Design review of a minibinder against a Daejeonella DUF4251 protein

The starting design is an 86-residue minibinder, modelled with its second strand lying against a short strand of the target, a DUF4251 domain-containing protein from Daejeonella sp.

Target sequence: MKILKNSFRICLLMLFAILSQSLQAQTRAQKKQAEIKKLIESKNYVFIAESANPLSGSSIRLTSIYFLKINKDSLDSHLPYFGVAFRAPMGTTESPLSFFSTDFNYSMKESKKGTFQVKIRINKPEDPDLMMLSVSNSGYATLTVNSMDRQTISFYGEIVSADFLKKQ

Starting binder sequence: QPPPPRYSYHYFYVKADAPLEEIQNAAVQALQEMGGGFNLTPSSKEPNERGEYVFNVFIPGSLDDLLRRLRRHLERRGIRYEIRRA

This is the structural model for those sequences.
Amino acid sequence: MKILKNSFRICLLMLFAILSQSLQAQTRAQKKQAEIKKLIESKNYVFIAESANPLSGSSIRLTSIYFLKINKDSLDSHLPYFGVAFRAPMGTTESPLSFFSTDFNYSMKESKKGTFQVKIRINKPEDPDLMMLSVSNSGYATLTVNSMDRQTISFYGEIVSADFLKKQ
Amino acid sequence: QPPPPRYSYHYFYVKADAPLEEIQNAAVQALQEMGGGFNLTPSSKEPNERGEYVFNVFIPGSLDDLLRRLRRHLERRGIRYEIRRA
């Protein structure tokens, strides 16, 4: 009788510990997903690029801070380019993916699985002309940059708060 | 954070016993080794009257470093070549 009651108590304590750990993991994941959704819907966030995936050549780990900053009114791109261009860049000493725009269209769709697809059609400058952002519910993201003058390139990275760049 | 690199334009000519795609792939490998980003532009799919393909590069590094690396990559591939600077 006493041995059976003690074994039952030990099993209940083990079950409680397992349930507590599972609930903590679920709560952190739900909080992260809600944070990411809020950032995407607000149109006030930064994509931090961690690697580049050019169409030609190998994937490249990025060791400097490269980003796309998205605001309701502005788009601030600071990204490297690696690849084949159909037309050489003219009249500049900077990356063709480094630009500022206040003339673009932003649209967003949420999938059934809780991912986000963001489409940015850039009117000025006229190249690049399209950026597409695929965002997981944990905030990891792929940015695809389509250009008229060069091969498509993608970047893998993370969505962060706009405040991230202020702390840099 | 360091300032953005400054890019400059360079031209060079490659005559080789390989198709354009293979020469271009070797150039991409050489450019990726340099780091710092790049744009590579072949001028046409057909060689010029000398049998040379013309490449334009927009890079933050030196043409000398690029061509040193490109020669190495072509040699590793067993490609015979001549490179001419503009």

Binder Phe38 and Leu40 form backbone hydrogen bonds with target Tyr81, Gly83 and Ala85. On one side, the binder's first helix rests on target Val84 and the loop from Ser56 to Ile60. On the other, binder Tyr7, Tyr9 and Phe58 meet the target loop from Ala88 to Ser95.

All structures here, and all verdicts on whether binding strengthens, weakens or holds, come from computation rather than measurement. Each round makes one substitution in the parent sequence, the best binder so far, and is compared with it.

The first round changes Phe38 to Tyr, and predicted affinity falls sharply. Phe38 pairs its backbone with target Tyr81 and Gly83 and packs against Phe82 and Gly83, whereas the variant has no reliable placement on the target. Tyrosine adds only a hydroxyl, which suggests that this spot accommodates a polar ring tip poorly.

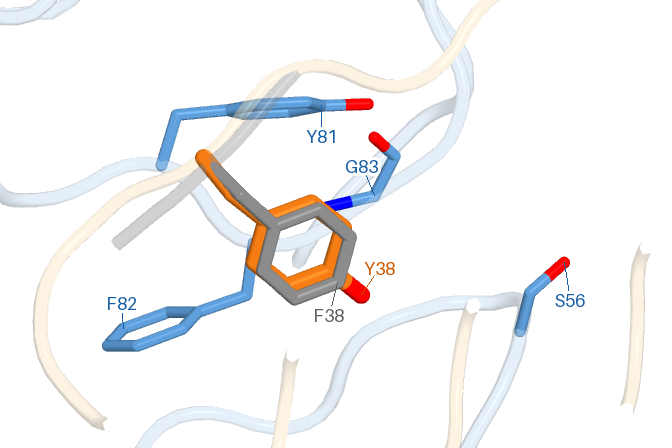
Phe38 to Tyr, overlaid on the parent's pose near target Tyr81, Phe82 and Gly83, with the old side chain gray, the new one orange and target residues blue. Dashes in these pictures mark polar contacts in a single prediction; the text follows the consensus of the predictions, so the two can differ.

Leu40 to Pro is predicted to destabilize the complex greatly. Leu40 makes backbone hydrogen bonds with target Gly83 and Ala85, and with proline no convincing complex emerges. Proline lacks an amide hydrogen and restricts the backbone, so it probably disrupts the strand pairing.

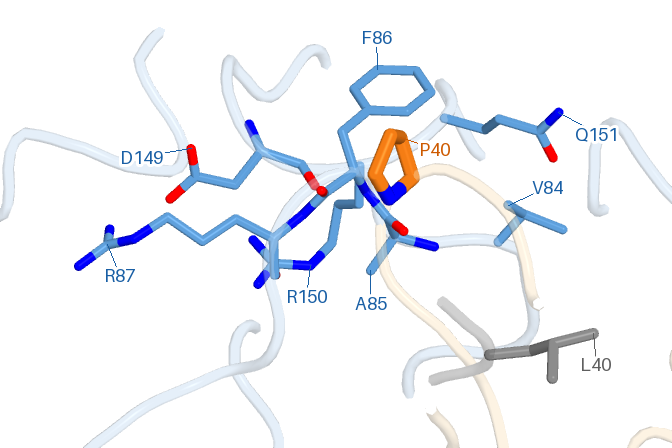
Leu40 to Pro, overlaid on the parent's pose near target Val84, Ala85 and Arg150.

With Tyr7 to Phe, the design is predicted to bind far worse. Tyr7, in a binder loop, forms a backbone hydrogen bond with target Thr93 and lies against Thr93, Glu94 and Ser95. The variant's position is uncertain. The hydroxyl may suit these polar surroundings, but it has no identified bonding partner, so the contacts leave the size of the loss unexplained.

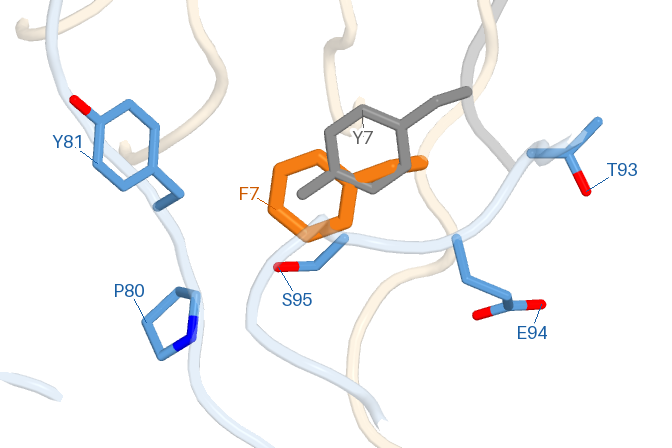
Tyr7 to Phe beside target Thr93, Glu94 and Ser95.

Changing Asn39 to Gln makes predicted affinity rise sharply. Asn39, in the pairing strand, touches target Tyr81, Ala85 and Pro89 and hydrogen-bonds to Arg150. Glutamine keeps these contacts and adds a hydrogen bond to the backbone of target Arg87, plausibly because an extra methylene lengthens the amide's reach. Nearby, binder Thr41 gives up its bond to the target Ala85 backbone, while both Thr41 and Asn56 settle against target Ala88. Gln39 is carried forward.

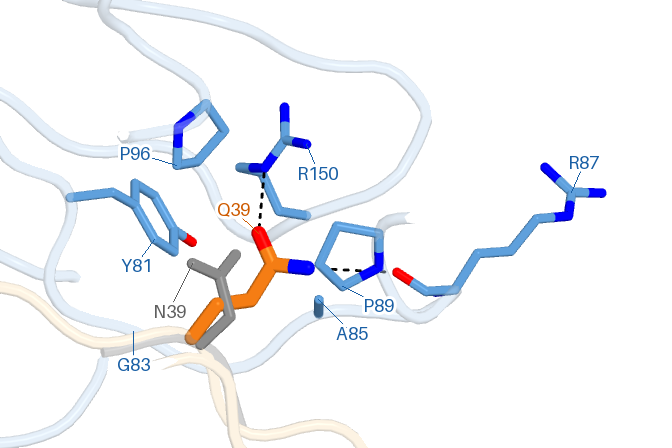
Asn39 to Gln among target Tyr81, Ala85, Arg87, Pro89 and Arg150.

Predicted affinity decreases steeply when Phe58 changes to Lys. From the binder's third strand, Phe58 lies against target Pro89, Thr92, Thr93 and Glu94. Lysine might seem a partner for Glu94, but the variant finds no dependable binding position. A flexible, charged chain is probably a poor replacement for the flat surface that supports this loop.

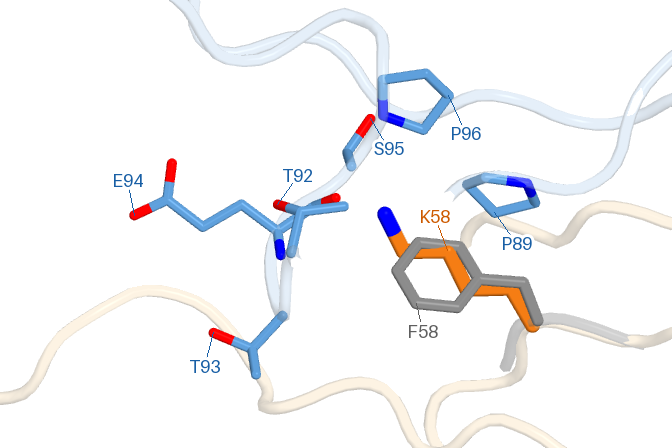
Phe58 to Lys, overlaid on the parent's pose near target Pro89, Thr92, Thr93 and Glu94.

Leu66 to Phe is predicted to stabilize the complex. Neither residue at this position in the second helix makes lasting contact with the target, so direct contacts do not explain the gain. The larger ring might improve packing within the binder. Phe66 joins Gln39 in the parent sequence.

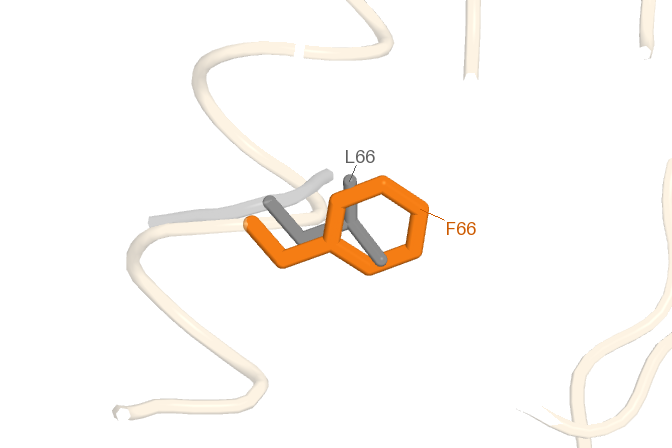
Leu66 to Phe, with no target residue near enough to show.

Replacing Phe58 with Asn gives a design predicted to bind much worse. The ring's contacts with target Pro89 and Thr92 through Glu94 give way to an unreliable model of the complex. Asparagine is small and neutral, so its shared outcome with lysine points to loss of the aromatic surface more than to charge.

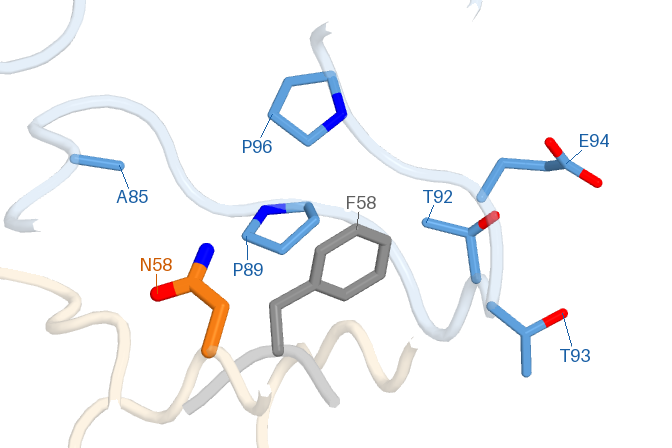
Phe58 to Asn beside target Pro89, Thr92, Thr93 and Glu94.

Pro5 to Lys leaves predicted affinity essentially unchanged. Both residues only graze target Thr93 from the binder's N-terminal loop, which probably explains why such different chemistry is tolerated. The parent sequence keeps Pro5.

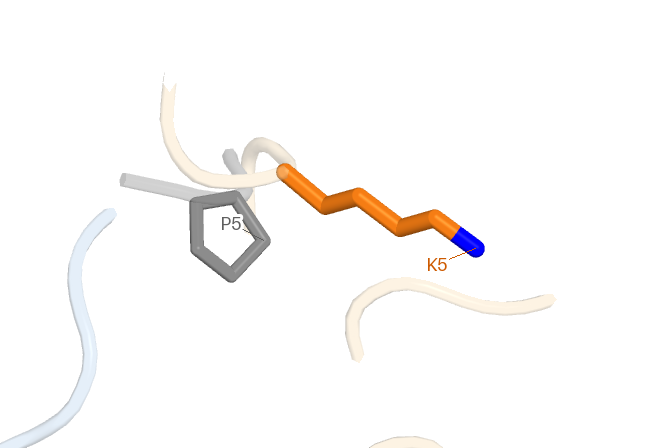
Pro5 to Lys, with no target residue near enough to show.

Phe38 to Tyr comes up again, now alongside Gln39 and Phe66, and predicted affinity falls a long way. This time the tyrosine retains the backbone pairing with target Tyr81 and Gly83 and the packing on Phe82 and Gly83. However, binder Gln32 loses its hydrogen bond to the target Ser58 backbone, and Gln39 loses its bond to the Arg87 backbone. Making room for the hydroxyl may shift the binder enough to weaken contacts on both sides of the strand.

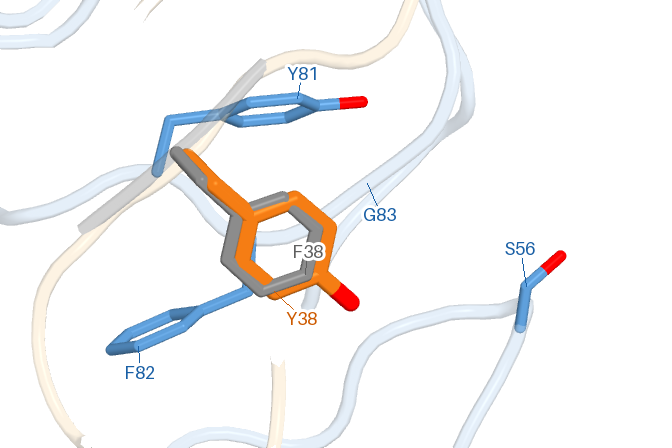
Phe38 to Tyr beside target Ser56, Tyr81, Phe82 and Gly83.

The substitution of Val28 to Ala is predicted to destabilize the complex severely. Val28 extends from the first helix to target Ser56, and the alanine variant cannot be placed with confidence. Removing the branched side chain may leave a gap against the target loop or loosen the helix's own packing.

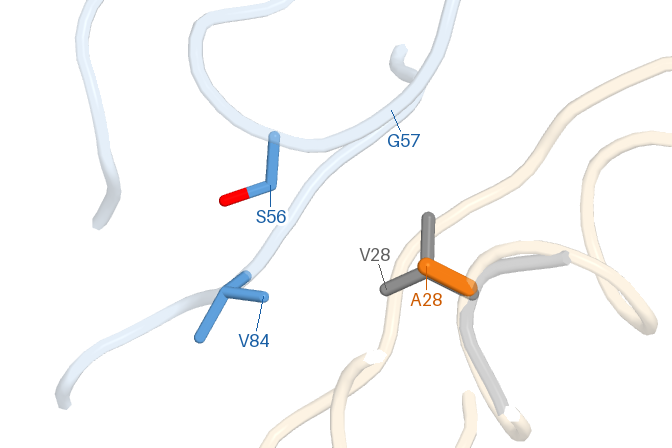
Val28 to Ala, overlaid on the parent's pose near target Ser56, Gly57 and Val84.

For Asn56 to Leu, predicted affinity decreases. Leucine sits against target Ala88 from the third strand, as asparagine does, but binder Thr41 loses its own contact with that alanine. Although a hydrophobic residue looks a natural match for alanine, the bulkier leucine may crowd its neighbor out.

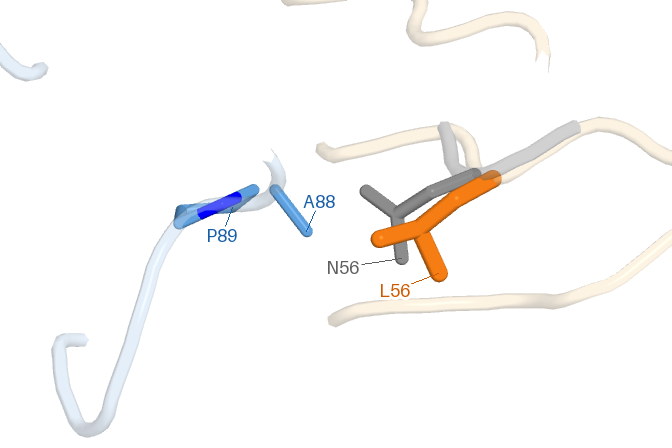
Asn56 to Leu beside target Ala88 and Pro89.

Reverting Gln39 to Asn yields a design predicted to bind worse. In the parent sequence, glutamine packs against target Tyr81 and Ala85 and bonds to Arg150 and the Arg87 backbone. Asparagine here touches only Tyr81 and Pro89 and makes neither bond, supporting the inference that the amide needs the longer reach.

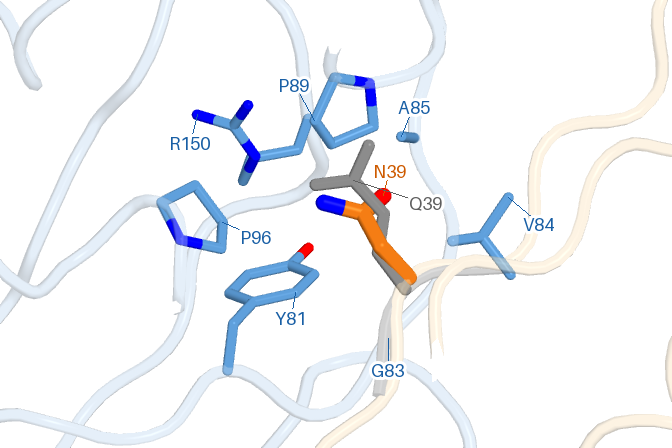
Gln39 to Asn among target Tyr81, Ala85, Pro89 and Arg150.

When Gln39 changes to Tyr, predicted affinity falls drastically. Glutamine links target Arg87 and Arg150, while tyrosine leaves the binding arrangement unresolved. Length alone seems insufficient, since a rigid, bulky ring is unlikely to reproduce the hydrogen bonds of a slim, flexible amide.

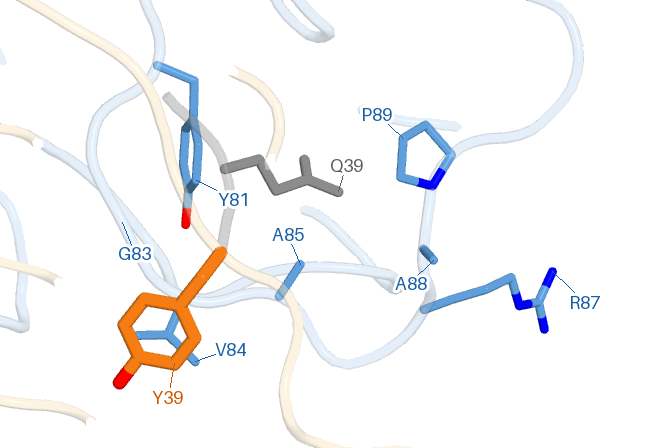
Gln39 to Tyr, overlaid on the parent's pose near target Tyr81, Ala85, Arg87 and Pro89.

Asn56 to Glu is predicted to destabilize the complex. Glutamate only brushes target Ala88, where asparagine sits against it. Binder Thr41 again loses Ala88, although Pro42 gains contact with target Val84. Leucine and glutamate differ in polarity but both exceed asparagine in size, suggesting that this corner prefers a compact residue.

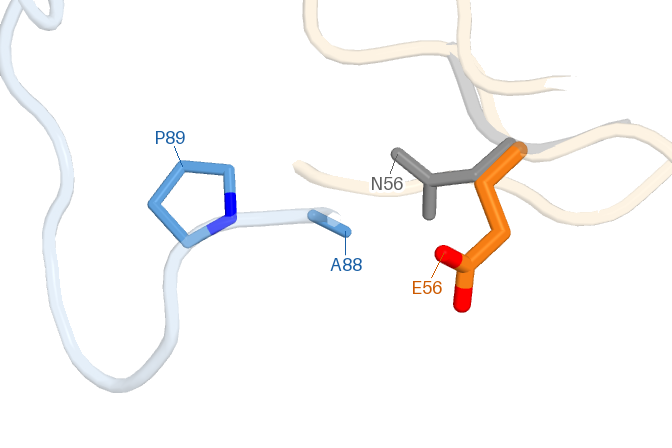
Asn56 to Glu beside target Ala88 and Pro89.

Pro42 to Ser brings a large decrease in predicted affinity. Pro42, in the second strand, has only glancing contact with target Val84 and Ala85, yet the serine variant has no trustworthy fit. Those contacts hardly account for the loss; proline's rigidity may help hold the pairing strand in shape.

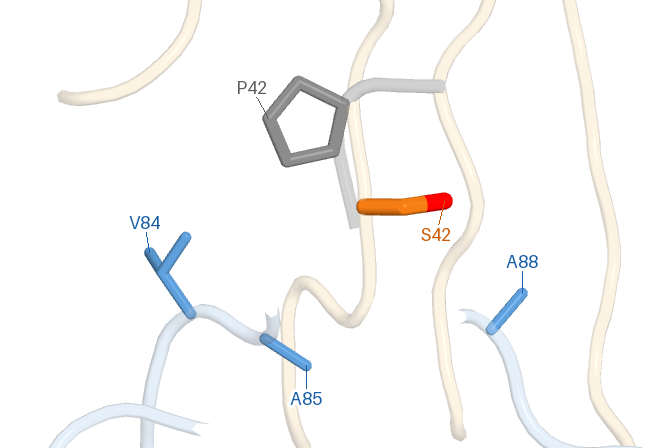
Pro42 to Ser, overlaid on the parent's pose near target Val84, Ala85 and Ala88.

With Phe58 to Trp, the design is predicted to bind worse. Tryptophan keeps target Pro89 and Glu94 but trades Thr92 and Thr93 for Ser95 and Pro96. The loss is milder than with lysine or asparagine, consistent with a preference for an aromatic ring, although the larger one appears to fit the loop less well.

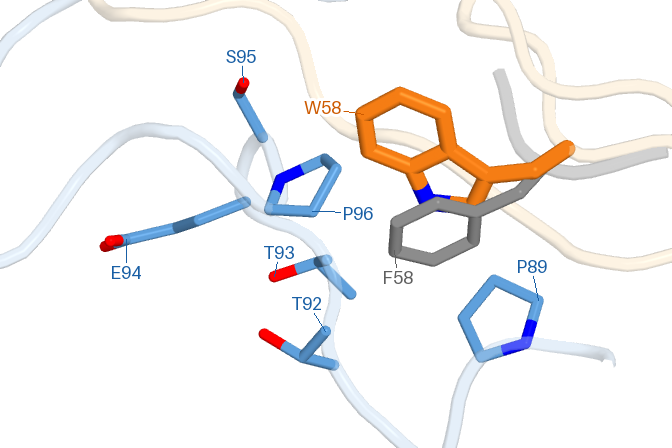
Phe58 to Trp beside the target loop residues Pro89 and Thr92 through Pro96.

The best design overall combines Asn39 to Gln with Leu66 to Phe. It is predicted to bind far better than the start, and its interface is modelled with confidence.

Final binder sequence: QPPPPRYSYHYFYVKADAPLEEIQNAAVQALQEMGGGFQLTPSSKEPNERGEYVFNVFIPGSLDDFLRRLRRHLERRGIRYEIRRA

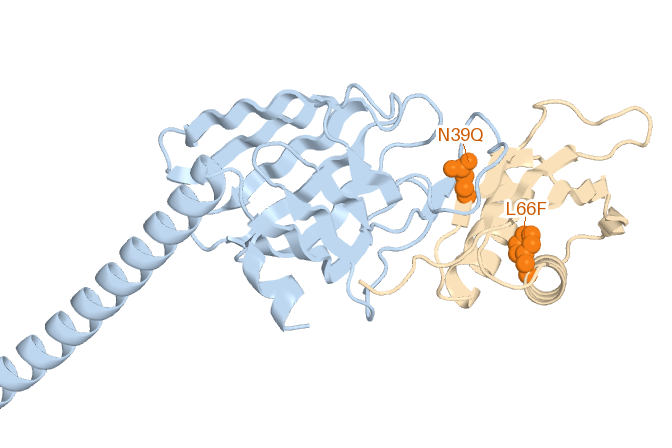
The final complex, with the target pale blue, the binder pale orange and the substituted side chains Gln39 and Phe66 as orange spheres.

For this target, the predictions favor a binder strand whose positions 38 and 40 pair with the backbone of target Tyr81, Gly83 and Ala85. That calls for phenylalanine rather than tyrosine at 38, and no proline at 40. Between them, position 39 does best with glutamine's long, flexible amide, which reaches target Arg150 and the Arg87 backbone; asparagine and tyrosine are both disfavored.

Along the target loop from Ala88 to Ser95, the predictions favor tyrosine with its hydroxyl at binder position 7, phenylalanine at 58, and a compact asparagine at 56 that leaves Thr41 against Ala88. They argue against lysine, asparagine or tryptophan at 58 and against leucine or glutamate at 56. On the helix side, binder Val28 should keep its bulk against target Ser56. Pro42 and Phe66 are also favored despite little or no target contact, while position 5 accepts either proline or lysine.